# Nanobody variants against a bacterial thioredoxin family protein

The target is a bacterial thioredoxin family protein, or possibly one domain of it.

Target sequence: MLKIQVVGSGCPSCQKLEAVCREIVSENQMEAEIEKITDFHQFADLGILLTPGLLINGKVASMGKIPVKATIKSWLDAANQ

Starting nanobody: EVQLVESGGGLVQPGGSLTLSCAASGFTYTPSYLAWYRQAPGKKRELVAGISSDGRTFYMDSVKGRFTISRDNAKNSVYLQMNSLRAEDTAVYYCATVENFHEDGYAGGTFSILWGQGTLVTVSS

Co-folded model of the target and the binder:
Amino acid sequence: MLKIQVVGSGCPSCQKLEAVCREIVSENQMEAEIEKITDFHQFADLGILLTPGLLINGKVASMGKIPVKATIKSWLDAANQ
Amino acid sequence: EVQLVESGGGLVQPGGSLTLSCAASGFTYTPSYLAWYRQAPGKKRELVAGISSDGRTFYMDSVKGRFTISRDNAKNSVYLQMNSLRAEDTAVYYCATVENFHEDGYAGGTFSILWGQGTLVTVSS
Repeated sequence: MLKIQVVGSGCPSCQKLEAVCREIVSENQMEAEIEKITDFHQFADLGILLTPGLLINGKVASMGKIPVKATIKSWLDAANQ
Repeated sequence: EVQLVESGGGLVQPGGSLTLSCAASGFTYTPSYLAWYRQAPGKKRELVAGISSDGRTFYMDSVKGRFTISRDNAKNSVYLQMNSLRAEDTAVYYCATVENFHEDGYAGGTFSILWGQGTLVTVSS
């Protein structure tokens, strides 16, 4: 089961990133858990310096931007092996 | 070999201002991300502000409008202008970057946050 963490303060970009992740999971019928992380005290432990942050199975995939949907899908496919 | 060195901390009165500086040395490239964290006594570190090499910024809500982050890519330096300081801003402020991070790919490589030594900011009550 994929673990997807979206890190941010609930800003519009953070909400958009979460929505893109949910769309990919739904469209591809992936088994995934999507968690929002808004507690700034957790960001250091996660390695996030800018929001929105995206972690896949505990590893930082991006920060400070919303990656292209196809790129995120490629990362989720690689992690879902 | 790579180092982050903070300066500019000190004692100020509430409502005062300070400018923090952080010099990044030993890097053979422009760091993609630079940030300021802070740690108040007895508390965990928290992200205060961050800036990318192309100028995208982040601020925690409690400092928006009071703090301004900036960077000089030619010097690999990052700055935090702190205005309207409050007692709650008292903390050790750390400059931070991420080593070995590959922004455009999920490669499973090793990365870690590189921390400076910290600079103390005290806002007297």

Numbering is sequential along each chain and follows no antibody scheme. All structures and outcomes here are computed predictions; nothing has been measured.

The site on the target runs from a helix bearing F40, H41 and A44, through a loop carrying L49, L50 and T51, to a strand spanning K59 to M63, with K65 and W75 also taking part. It offers both hydrophobic side chains and backbone available for hydrogen bonding. The starting nanobody sets its framework against the helix, while its CDRs cover the loop and strand.

## Round 1: F111->N

With F111->N in CDR3, the nanobody is predicted to grip the target better. The phenylalanine rests against target V60, whereas asparagine hydrogen-bonds to the backbone of target G58 and V60. A small polar group seems to suit this exposed backbone better than a ring does. This variant becomes the working design.

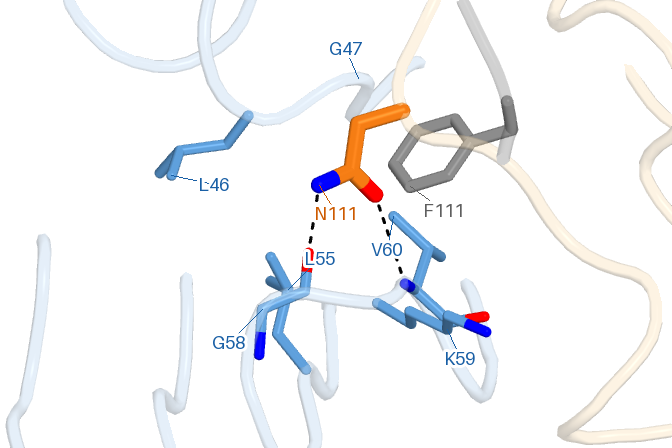
F111->N near target G58, K59 and V60, with the old binder laid onto the new pose, the old side chain gray, the new one orange and target residues blue. In every panel, a dashed line is a polar contact in that particular model; some don't hold up in repeat predictions, and the text doesn't count them.

## Round 2: N111->T

If N111->T is introduced, the predicted verdict is essentially no change in binding. Threonine gives up the backbone hydrogen bonds and simply touches target V60. Those bonds are apparently dispensable when the replacement is also small and polar. The working design keeps N111.

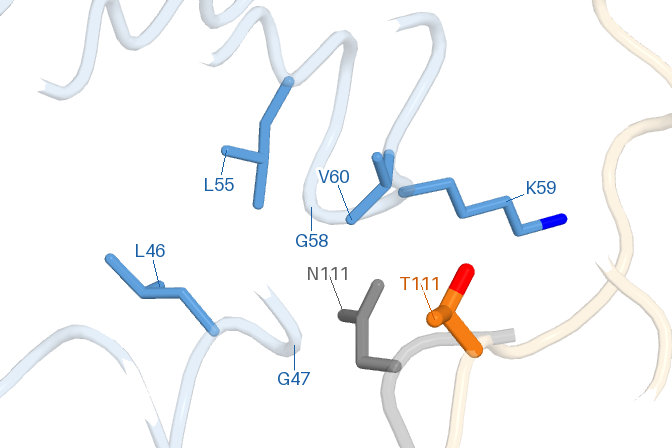
N111->T beside target G58, K59 and V60.

## Round 3: G109->A

The takeaway for G109->A in CDR3 is that predicted binding holds steady. Glycine only grazes target K59; alanine meets target V60, and binder Y106 gains contact with target K59. The additions bring no evident benefit, and G109 stays.

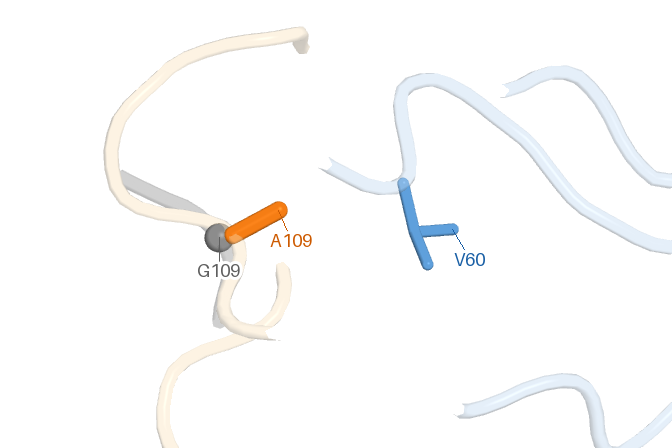
G109->A beside target V60.

## Round 4: N111->P

The expected effect of N111->P on affinity is detrimental. Proline touches target V60, and binder F101 picks up target S62, but the hydrogen bonds to target G58 and V60 disappear. Since threonine loses them harmlessly, proline's nonpolar ring or constrained backbone is the likelier problem. The edit is dropped.

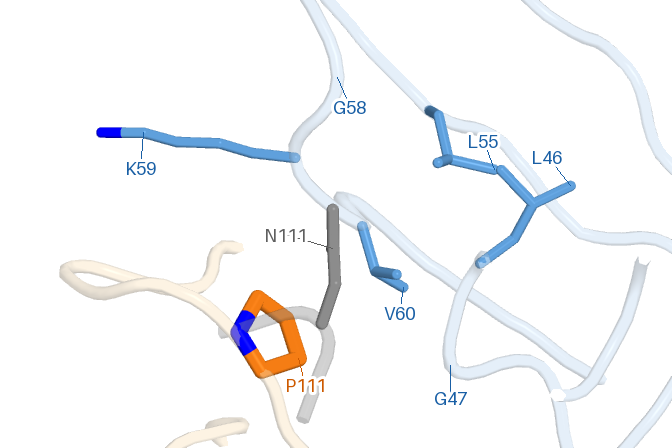
N111->P beside target G58, K59 and V60.

## Round 5: D104->G

With D104->G in CDR3, the modelled grip improves. Aspartate has no persistent partner, while glycine makes a main-chain hydrogen bond with the backbone of target A61. Its flexibility probably lets the loop settle against the strand. Contact with target W75 also passes from binder Y106 to E103. G104 joins the working design.

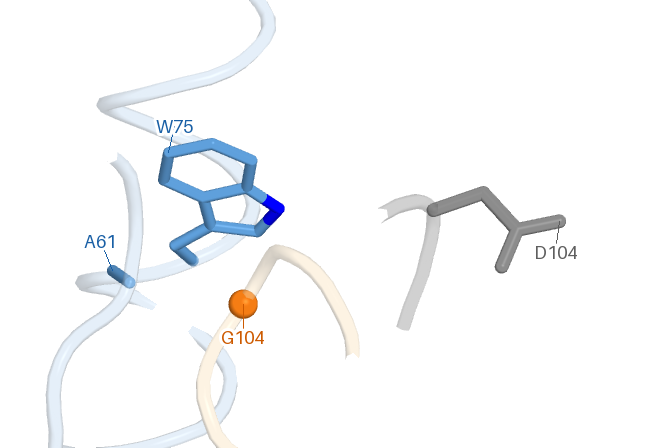
D104->G near target A61 and W75, with the old binder laid onto the new pose.

## Round 6: A35->W

If A35->W is introduced in CDR1, the prediction is severely impaired binding. Alanine sits against target L49, and the tryptophan variant cannot be placed on the target with confidence. There is plausibly no room for an indole, though no reliable structure confirms that. A35 stays.

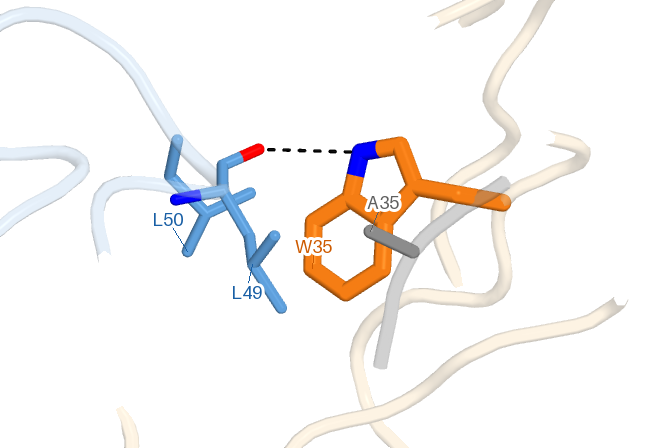
A35->W near target L49 and L50.

## Round 7: Y33->V

The takeaway for Y33->V in CDR1 is that computed binding deteriorates sharply. Tyrosine lies against target L49, L50 and M63 and hydrogen-bonds to the M63 backbone. Valine reaches the same residues without that bond, and binder N111 loses its hold on target G58 and K59. Binder Y37 and F101 gain contacts, and binder R56 moves clear of the like charge of target K65, but these do not compensate. A short, branched side chain may cover this patch less well than a ring. The edit is dropped.

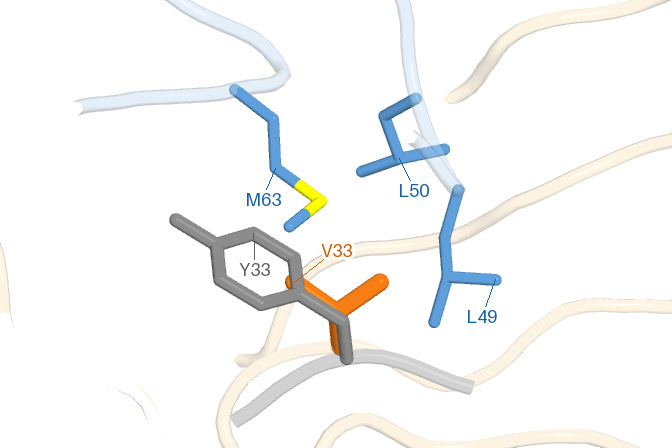
Y33->V against target L49, L50 and M63.

## Round 8: Y33->H

The predicted effect of Y33->H on affinity is beneficial. Histidine retains contact with target L49, L50 and M63, and binder F101 gains target A61. Like valine, histidine lacks the bond to the target M63 backbone, so that loss alone is unlikely to explain valine's result. A flat aromatic ring appears to matter more. H33 is carried forward.

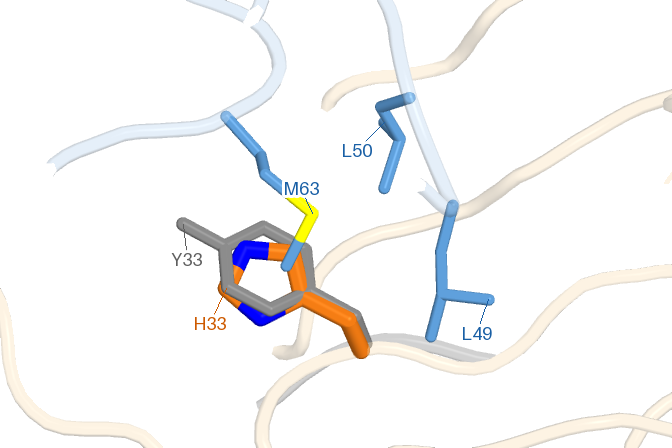
Y33->H against target L49, L50 and M63.

## Round 9: F58->H and F101->I

With F58->H in CDR2 and F101->I in CDR3, the nanobody is predicted to grip far worse. Histidine preserves the contacts with target L50 and T51 and adds a hydrogen bond to T51. Isoleucine reaches only target V60, where phenylalanine spans V60, A61 and M63. That shrunken footprint is the natural suspect, but neither edit is tested alone. Both are dropped.

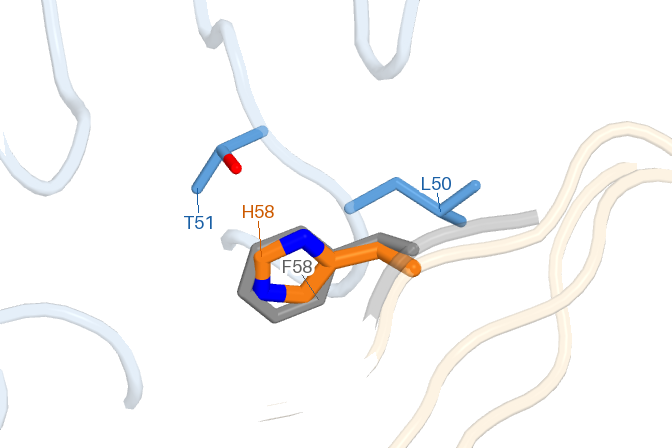
F58->H beside target L50 and T51.

## Round 10: T57->A

If T57->A is introduced in CDR2, the computed verdict is a large loss of binding. Threonine only brushes target L50, and alanine makes no lasting contact. Elsewhere, binder H33 loses target L49 and binder N111 stops resting on target K59 and V60, although binder M60 gains target F40. The local contacts do not explain so large an effect; threonine may help hold CDR2 in shape. T57 stays.

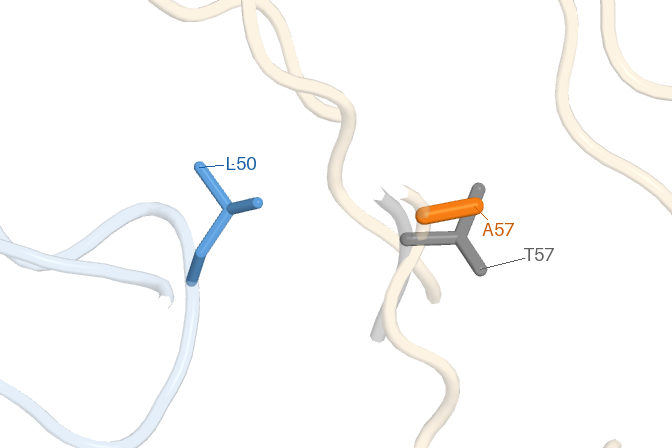
T57->A near target L50.

## Round 11: N111->I

The takeaway for N111->I is that predicted binding deteriorates badly. Isoleucine keeps target V60 but loses the contact with K59 and the hydrogen bonds to the target backbone. Threonine is also branched and is tolerated, which suggests that the trouble is a larger, wholly nonpolar group beside polar backbone. N111 is retained.

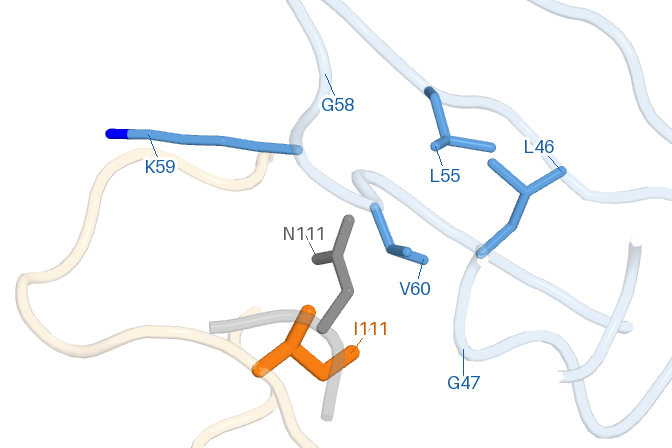
N111->I beside target G58, K59 and V60.

## Round 12: G50->D

The expected effect of G50->D in CDR2 on affinity is strongly detrimental. Glycine makes glancing contact with target L49 and L50, and the variant yields no trustworthy binding geometry. Crowding a carboxylate against these leucines would presumably cost both space and hydration. The working design keeps G50.

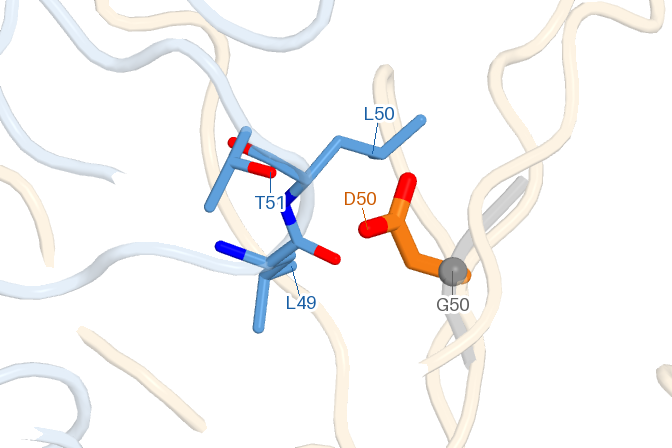
G50->D near target L49, L50 and T51, with the variant laid onto the earlier design's pose.

## Round 13: E103->D and N111->Y

With E103->D and N111->Y, both in CDR3, the modelled grip is much weaker. The shorter acid keeps the salt bridge to target K65 and the contact with target W75. Tyrosine still touches target V60, but trades asparagine's hydrogen bonds for one to the backbone of target G47. Bulk at binder position 111 would fit the earlier rounds, though a cost from the shorter acid cannot be excluded. Neither edit is kept.

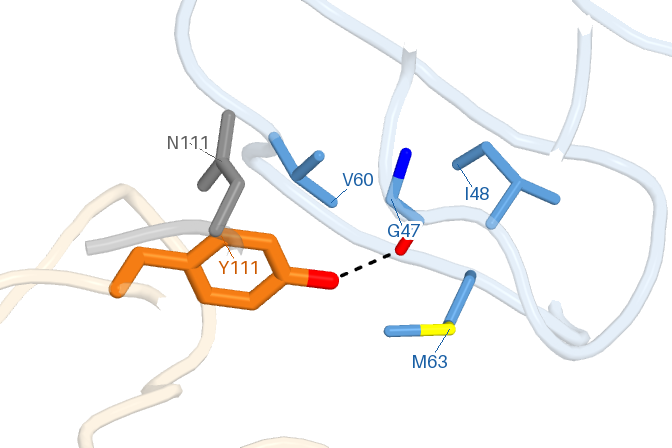
N111->Y near target G47, I48, V60 and M63, with the old binder laid onto the new pose.

## Round 14: F58->D and V98->D

If F58->D in CDR2 and V98->D in CDR3 are introduced, the predicted verdict is improved binding. Binder D58 stays against target L50 and T51 and adds hydrogen bonds to the backbone and side chain of T51, good partners for a carboxylate. Binder D98 touches target L49, as valine does. Binder F101 also gains target S62, and binder N111 bonds to the backbone of target L46. The T51 bonds are an attractive explanation, but the credit belongs to the pair, and both edits enter the working design.

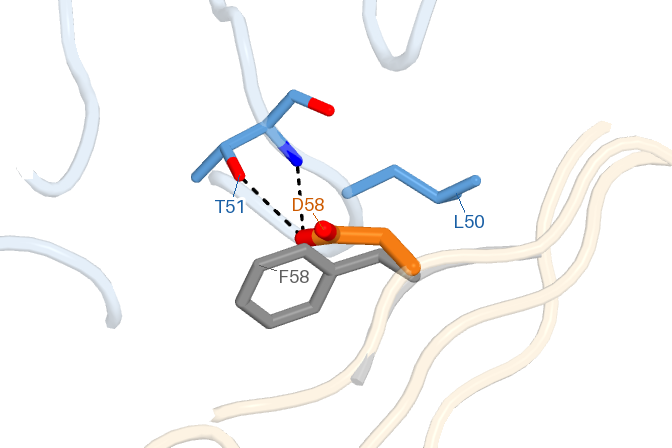
F58->D beside target L50 and T51.

## Round 15: R56->Y

The takeaway for R56->Y in CDR2 is that computed binding deteriorates. Arginine hydrogen-bonds to the backbone of target M63 and G64, despite lying against the positively charged target K65. Tyrosine instead meets target L50 and G64 and bonds to the T51 backbone, while binder D58 loses target L50. Arginine's bonds seem worth the nearby like charge, and R56 stays.

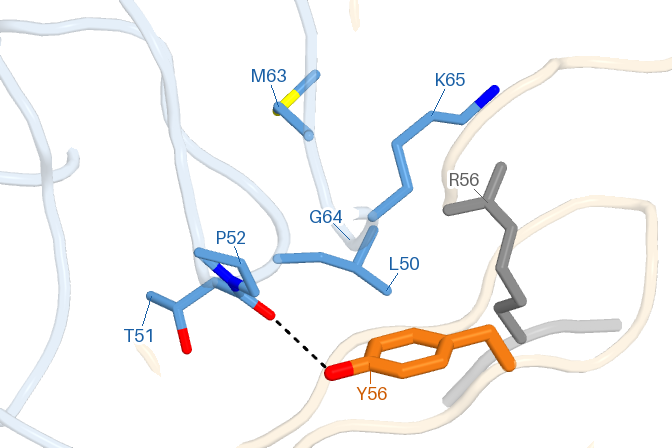
R56->Y among target L50, T51, M63, G64 and K65.

## Round 16: N100->D and N111->H

The predicted effect on affinity of N100->D with N111->H, both in CDR3, is detrimental. Neither residue at binder position 100 engages the target consistently. Histidine at 111 disengages too, giving up the bonds to target L46, G58 and V60, and binder F101 loses target S62. The loss at 111 is the likelier cause, although the pairing leaves that unproven. Both edits are dropped.

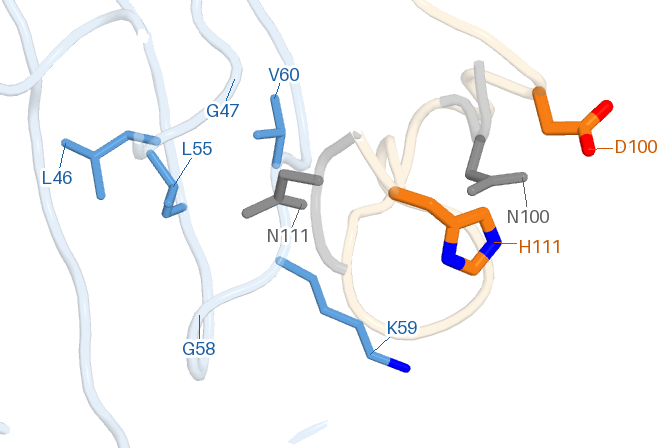
N111->H and N100->D, shown with target L46, G58, K59 and V60.

## Round 17: G104->M

With G104->M, the nanobody is expected to grip far worse. Methionine reaches target I56, A61 and W75, and a backbone hydrogen bond to W75 replaces the one to A61. Meanwhile binder F101 loses target A61 and S62, and binder R56 loses its bond to target M63. Accommodating a side chain here probably pulls CDR3 out of its fit along the strand. G104 stays.

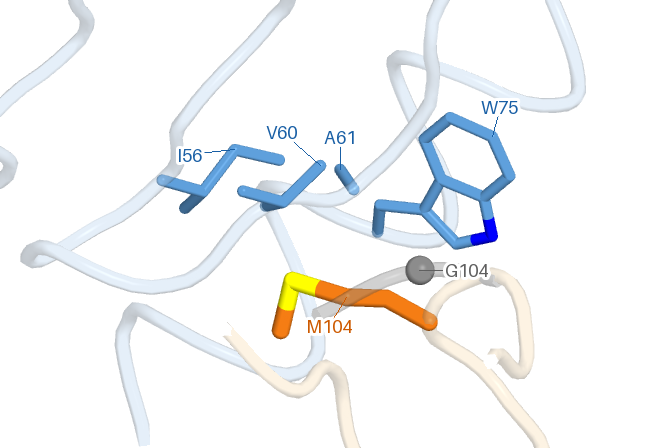
G104->M among target I56, V60, A61 and W75.

## The design with Y33->H, F58->D, V98->D, D104->G and F111->N

The best design overall is the working design from round 14. It is predicted to bind far better than the start, and its interface is modelled with confidence.

Its sequence: EVQLVESGGGLVQPGGSLTLSCAASGFTYTPSHLAWYRQAPGKKRELVAGISSDGRTDYMDSVKGRFTISRDNAKNSVYLQMNSLRAEDTAVYYCATDENFHEGGYAGGTNSILWGQGTLVTVSS

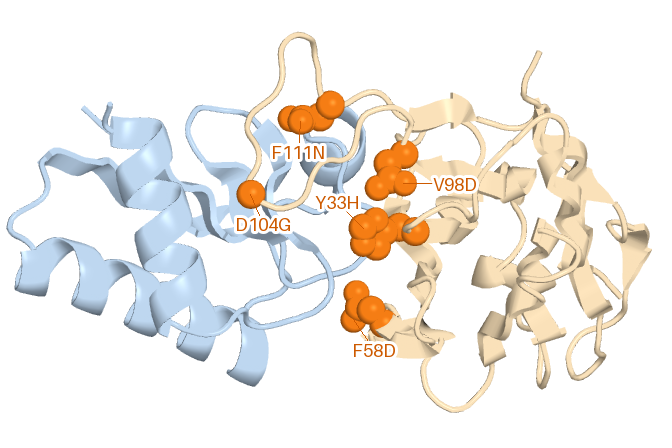
The whole final complex, with the target pale blue, the binder pale orange and the side chains that differ from the start as orange spheres.

## What this target wants from a binder

Over the hydrophobic patch of target L49, L50 and M63, the predictions favor a ring at binder position 33, with histidine ahead of tyrosine and valine well behind. Nearby, they favor keeping binder A35 and G50 small and leaving T57 in place.

Along the target strand, they favor a close approach to the backbone: glycine at binder position 104 to pair with target A61, and a small polar residue, asparagine or threonine, at 111. Binder R56, which bonds to the backbone of target M63 and G64, is preferred to tyrosine. Binder F101 across the strand, D58 at target T51 and D98 at target L49 are also favored, but only on the evidence of paired edits.

Binder E103 supplies a salt bridge to target K65, while binder Y37, K44, I113 and W115 hold the helix side of the site. No round isolates their contributions.

The predictions argue against crowding the target's leucines with bulk at binder position 35 or an acid at 50, against a side chain at 104, and against proline or large hydrophobic residues at 111. On this surface, a side chain that touches more of the target is no guarantee of better predicted binding.